A methionine on an exposed helix lies at the centre of this site, with a leucine, an isoleucine and a second methionine nearby and charged residues around the edge. The target is a response regulator transcription factor from unclassified Candidatus Saccharibacteria, and the sequence may cover just one of its domains.

Target sequence: MRISIIEDDQLISQMYRMKLESEGYDVDIADNGMNGIEMVTQTKPDLIILDYSLPDIDGSAVLREVRRNGSAKTTPVIVLTNMDSEEVAKELSKWNIYDYIVKVDLTPREVIARIKQALADHAKTTDKH

Starting binder, a 63-residue minibinder: PSNEEDIPLIAAFLREMIADLKSGKGAERAKEKFKEFIELVKKNGADDNEEIRELIKILEALI

Structure prediction before any mutation:
């Protein structure tokens, strides 16, 4: 399975890449929103980890584009951000997110468990038998 | 995103790495990746934080 991380902080993106690769996932990283949209279009990931606060455009713009252009129309998105805002979470939920996680609320191990659950839940929605 | 806001998350990650090494969980390949991450932490200056600095010392002693 392939996971996209859209996060401008290299320590954070590398930290999750290491955890995910140790679990057997293939990981691609973009450090800004526009490169994130391109990466999702080219790699067609099974799950997207998306920060709201990016240097060029915000995560809501990234999410809207990948949903609208069809590159990730149903792909589970976990928003992982320091932005603790009900208004932002509500805005992003209009575009179908699996979860909105404030970074300080979950340990890295707990985030990995959430990613595994999101992939398992999504597989059930594509199983028509 | 602020590096200071991320310090607790980085510390939690380092503690998880230490726990994995102490339990005997993890391959020798994981140690090389841990060394690379430590160098990245130092390069980004996150080891200006006292807790991060201490966790790195513990981790370095295990690898």
């Amino acid at each position: 399975m392939r996971i996209s991380i859209i996060e401008d902080d290299q320590l954070i993106s590398q930290m999750y890449r290491m955890k995910l690769e140790s679990e057997g996932y293939d990981v691609d990283i973009a450090d800004n929103g526009m490169n994130g949209i391109e990466m999702v279009t080219q790699t067609k990931p099974d799950l997207i980890i998306l920060d709201y606060s990016l240097p060029d455009i915000d995560g809501s713009a990234v999410l809207r584009e990948v949903r609208r252009n069809g590159s990730a129309k149903t792909t589970p998105v976990i928003v992982l951000t320091n932005m603790d805002s009900e208004e932002v979470a509500k805005e992003l939920s209009k575009w179908n997110i699996y979860d909105y996680i404030v970074k300080v609320d979950l340990t890295p191990r707990e985030v990995i468990a959430r990613i595994k659950q999101a992939l398992a839940d999504h597989a059930k929605t594509t199983d028509k038998h | 995103p602020s590096n200071e806001e991320d310090i607790p998350l980085i510390a939690a990650f380092l503690r998880e790495m230490i726990a994995d090494l102490k339990s005997g969980k993890g391959a020798e390949r994981a140690k090389e990746k841990f060394k690379e991450f430590i160098e990245l932490v130092k390069k980004n200056g996150a080891d200006d934080n006292e807790e991060i600095r201490e966790l790195i010392k513990i981790l370095e002693a295990l690898i």

The binder's first helix runs across target I12, M15 and P108, while its second covers target L11 and M18. All structures and outcomes here come from computation, and no affinity has been measured. Each mutant is compared with the template, meaning the best design so far.

F37Y, in the binder's second helix, is predicted to be neutral. The phenylalanine lies against target L11, M15 and M18. Tyrosine keeps these contacts, reaches Q14 and forms a hydrogen bond to the L11 backbone. The shared aromatic ring seems to be what counts, and the template keeps F37.

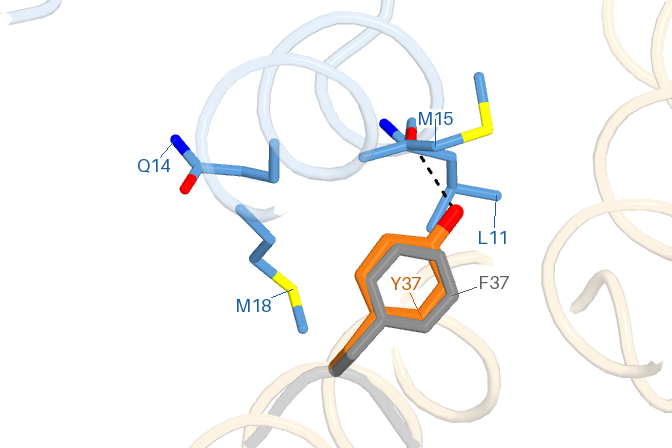
F37Y beside target L11, Q14, M15 and M18, with the old side chain in gray, the new one in orange and the target's residues in blue. Dashes in these pictures mark polar contacts in a single prediction; a bond that most other predictions lack is treated as absent in the text.

With D6N, in the first helix, predicted affinity rises. The aspartate forms a salt bridge with target K103 and a hydrogen bond to N82, but it also sits close to the like charge of target D9. Asparagine gives up the salt bridge, keeps the N82 bond and the packing on I12, and hydrogen-bonds to D9. Trading a repulsion for a hydrogen bond at almost constant size probably outweighs the lost ion pair. This mutant becomes the template.

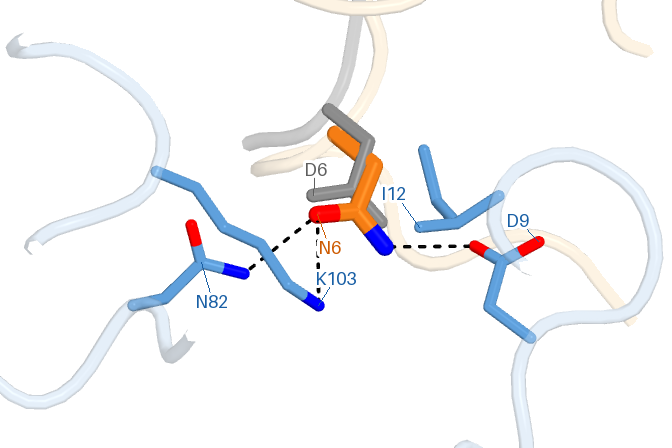
D6N with target D9, I12, N82 and K103.

The E16Y mutant, further along the same helix, is expected to be a weaker binder. The glutamate pairs with target K19, rests against P108 and R109, and hydrogen-bonds to the R109 backbone. Tyrosine only grazes K19. Binder L9 and F13 also lose touch with target P108, and L9 with M15, which suggests that the glutamate helps seat this stretch of helix. E16 stays.

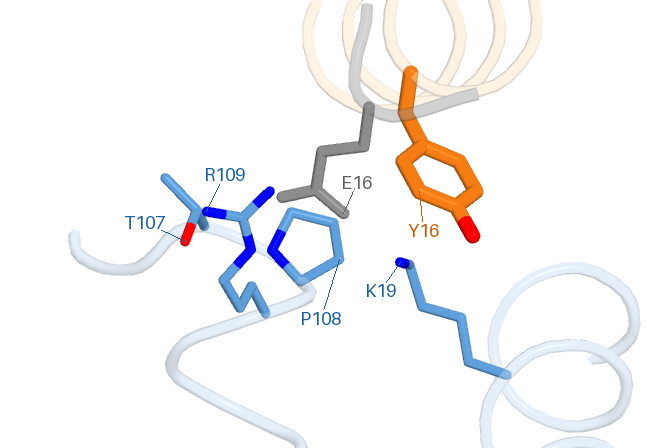
E16Y with target K19, T107, P108 and R109.

S2T, in the binder's N-terminal loop, leaves predicted affinity about the same. The serine has no consistent partner, whereas threonine hydrogen-bonds to target D9 and touches L11. Contacts from a chain end may be too loosely held to add much, and the change is not kept.

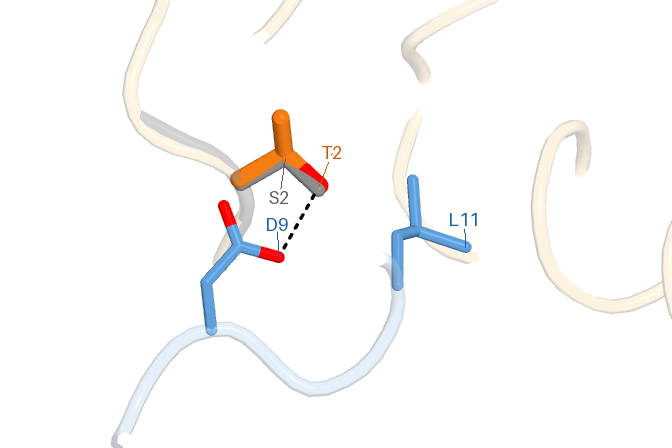
S2T with target D9 and L11.

L9H, in the first helix, is predicted to be beneficial. The leucine packs against target I12, M15, K103 and P108. Histidine retains all of these, adds Y16 and T107, and forms hydrogen bonds to Y16 and to the backbone of K103 and L106. Nearby, binder I10 gains contact with target I12, and binder E16 a hydrogen bond to T107. The pocket appears to have a greasy wall with polar groups behind it, and an imidazole ring can serve both. The template is now D6N/L9H.

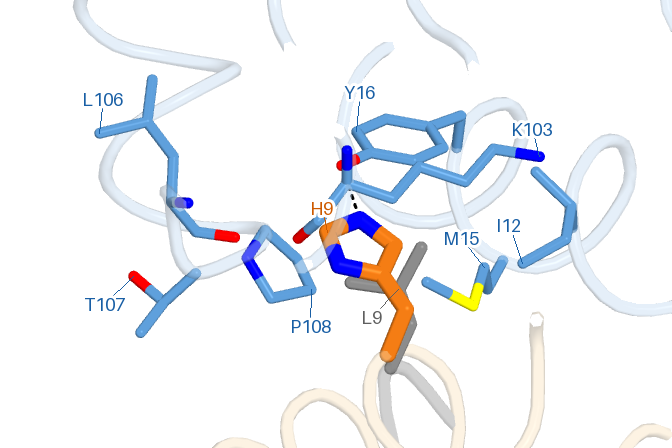
L9H among target I12, M15, Y16, K103, L106, T107 and P108.

Predicted affinity holds steady with A46V, in the loop after the second helix. Alanine only just reaches target L11. Valine packs against it, but binder N44 loses its own contact with that leucine, so one contact may simply replace another. The template retains A46.

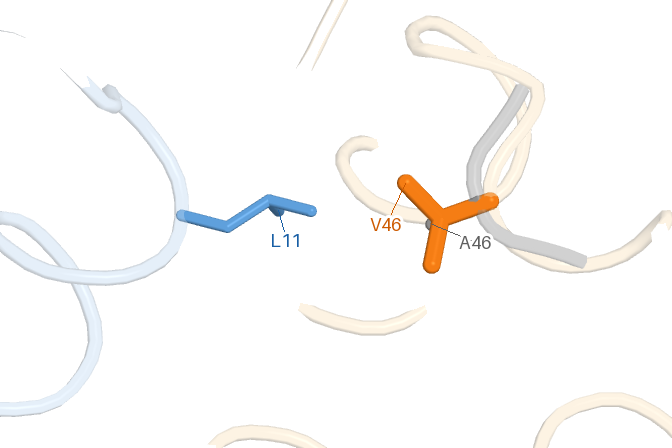
A46V next to target L11.

N44D, near the end of the second helix, is predicted to be neutral. Both asparagine and aspartate lean on target L11, and the new charge finds no partner. The similar shapes probably account for the similar result, and N44 remains.

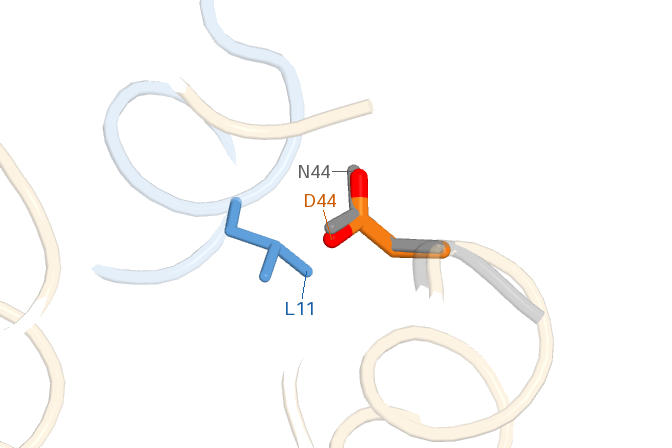
N44D next to target L11.

Predicted affinity falls with L40Y, also in the second helix. Leucine packs against target Q10, L11 and Q14, and tyrosine does the same while adding a hydrogen bond to Q10. However, binder F37 loses contact with target M18, which binder M17 and K33 now touch. The larger ring may shift the helix and disturb packing that is worth more than an exposed hydrogen bond. L40 is retained.

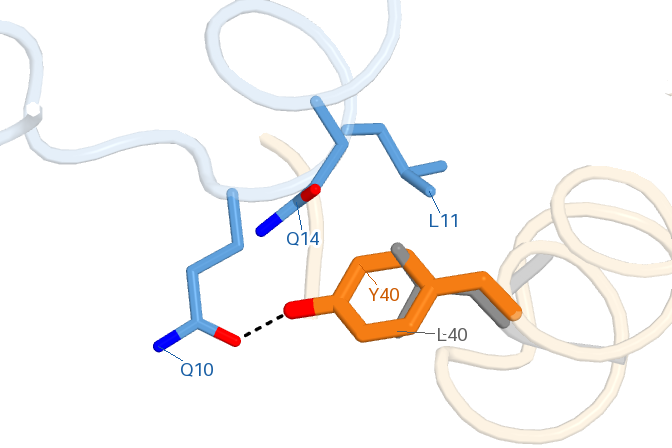
L40Y with target Q10, L11 and Q14.

The neighbouring change V41I is expected to bind about as well as the template. Valine and isoleucine are both branched and hydrophobic, and each touches only target L11. The extra carbon reaches no new residue, and V41 stays.

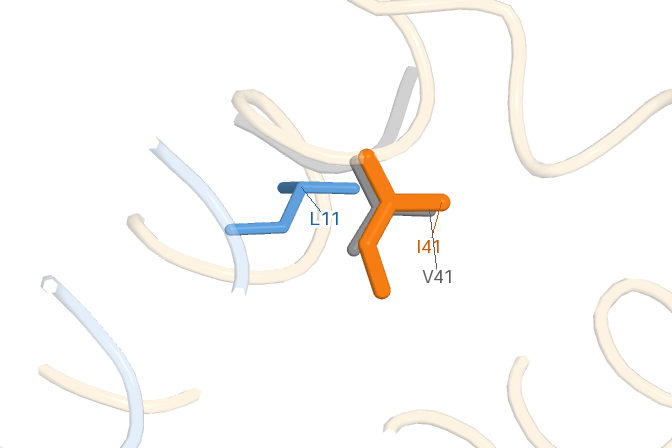
V41I next to target L11.

For F34L, earlier in the second helix, predicted affinity is essentially unchanged. Leucine takes over the phenylalanine's contact with target M18, suggesting that hydrophobic contact here does not require a ring. The template keeps F34.

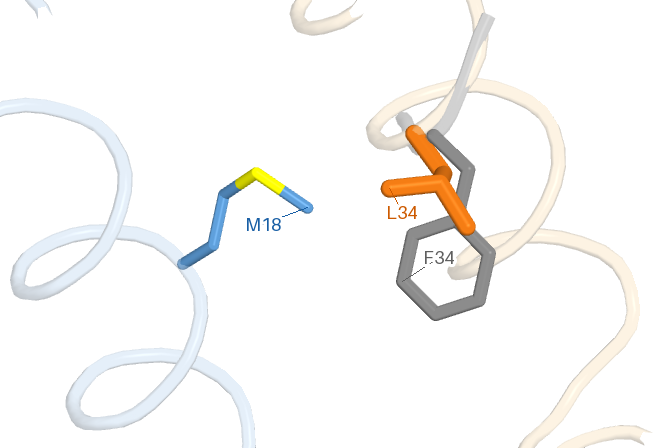
F34L next to target M18.

A12M, in the first helix, is predicted to be neutral. Alanine touches target P108, and the longer methionine extends to V104 and T107 as well. The contacts do not explain why this wider reach brings no gain. The change is dropped.

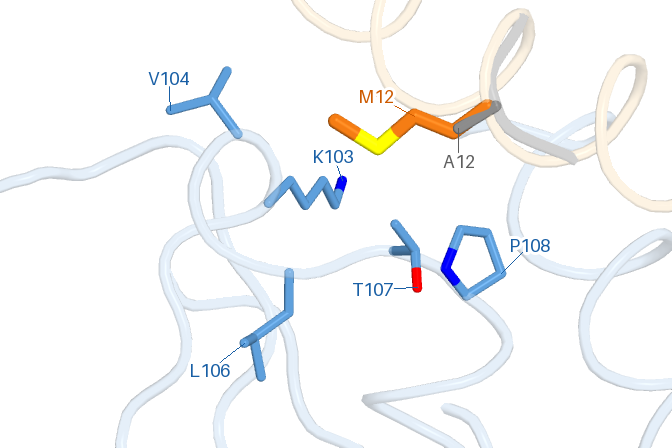
A12M with target K103, V104, L106, T107 and P108.

E5Q, at the start of the first helix, makes little difference to predicted affinity. Glutamine rests on target N82 just as glutamate does. Hydrogen bonds to target D9 from binder S2 and the N3 backbone, present in the current template, disappear without evident cost. E5 is kept.

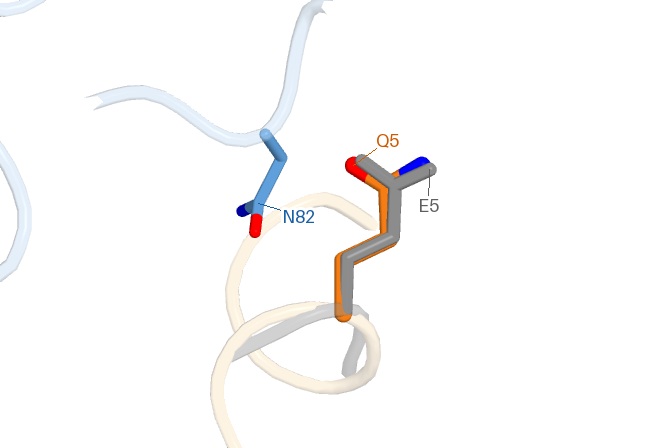
E5Q next to target N82.

S2T, this time on the D6N/L9H template, is predicted to be neutral. Here serine already hydrogen-bonds to target D9. Threonine preserves that bond and adds packing on D9 and L11, but as before the extra methyl group seems to count for little. S2 remains.

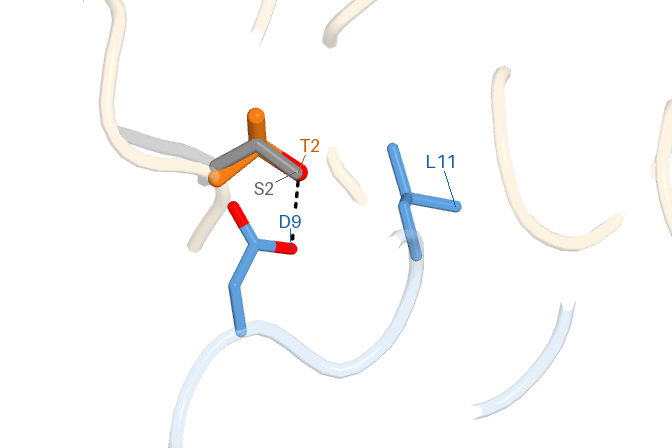
S2T on the D6N/L9H template, with target D9 and L11.

The E5H mutant is expected to be neither a stronger nor a weaker binder. Like glutamate, histidine simply packs against target N82. It finds none of the hydrogen-bond partners that surround binder H9, and the change is not adopted.

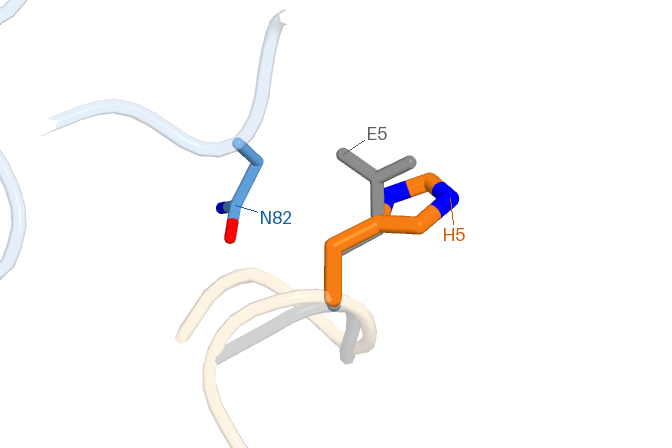
E5H next to target N82.

With E5R, predicted affinity stays level. Arginine reverses the charge yet makes the same contact with target N82. Since acidic, neutral and basic side chains all fare alike, position 5 probably contributes little that is specific. The template keeps its glutamate.

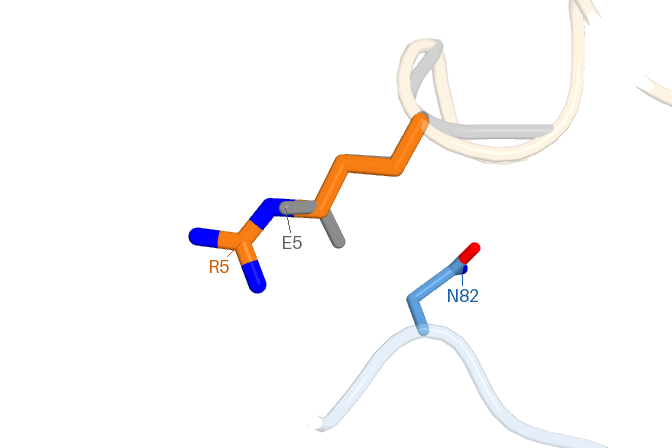
E5R next to target N82.

E16Y, now in the presence of H9, is predicted to be deleterious. Tyrosine does pack against target K19, P108 and R109 this time, but the glutamate's salt bridge with K19 and its hydrogen bonds to T107 and the R109 backbone are gone. Binder H9 also loses its bond to the L106 backbone and its contacts with M15 and T107. New contacts elsewhere, including a salt bridge from binder D20 to target K19, do not make up the difference. In both templates, then, removing the carboxylate appears to loosen position 9 as well. E16 stays.

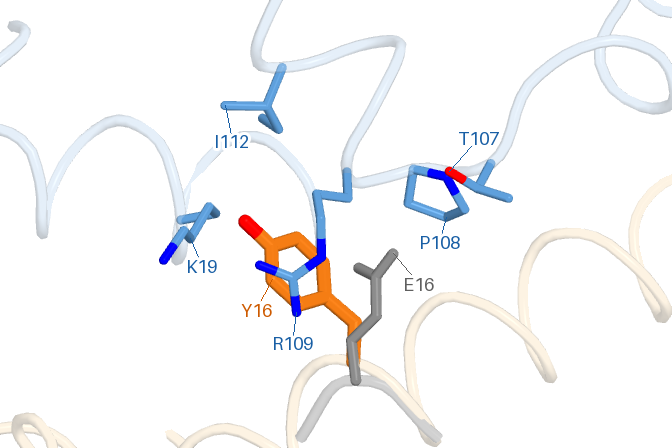
E16Y on the D6N/L9H template, with target K19, T107, P108, R109 and I112.

The best design overall is D6N/L9H. It is expected to be a much stronger binder than the starting design, and its interface is modelled with confidence.

Final sequence: PSNEENIPHIAAFLREMIADLKSGKGAERAKEKFKEFIELVKKNGADDNEEIRELIKILEALI

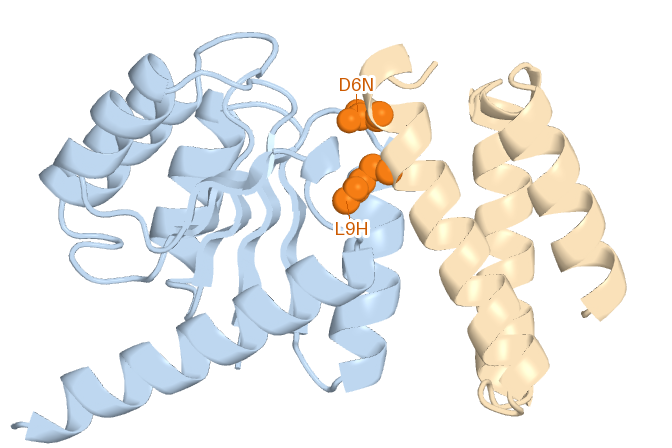
The final complex, with the target in pale blue, the binder in pale orange and the side chains changed from the start as orange spheres.

For this target, the predictions favor a hydrophobic centre bordered by well-matched polar side chains, with the clearest preferences on the binder's first helix. Position 6 does better with a neutral amide, which in the final model hydrogen-bonds to target D9, N82 and K103, than with an acid beside D9. Position 9 favors histidine, which packs on target I12, M15 and P108 while bonding to Y16 and the backbone of K103 and L106. Position 16 favors glutamate, facing target K19, T107 and the R109 backbone.

Binder I10, F13, F34, F37, L40 and V41 cover the hydrophobic patch of target L11, I12, M15 and M18. Conservative changes at 34, 37 and 41 are tolerated, while I10 and F13 are untested, as are the salt bridges from binder D20 to target R109 and binder K33 to target E21. The changes tried at binder positions 2, 5, 12, 44 and 46 bring no predicted gain, even when they add contacts. The predictions argue against aspartate at 6, tyrosine in place of the carboxylate at 16, and tyrosine in place of the smaller leucine at 40.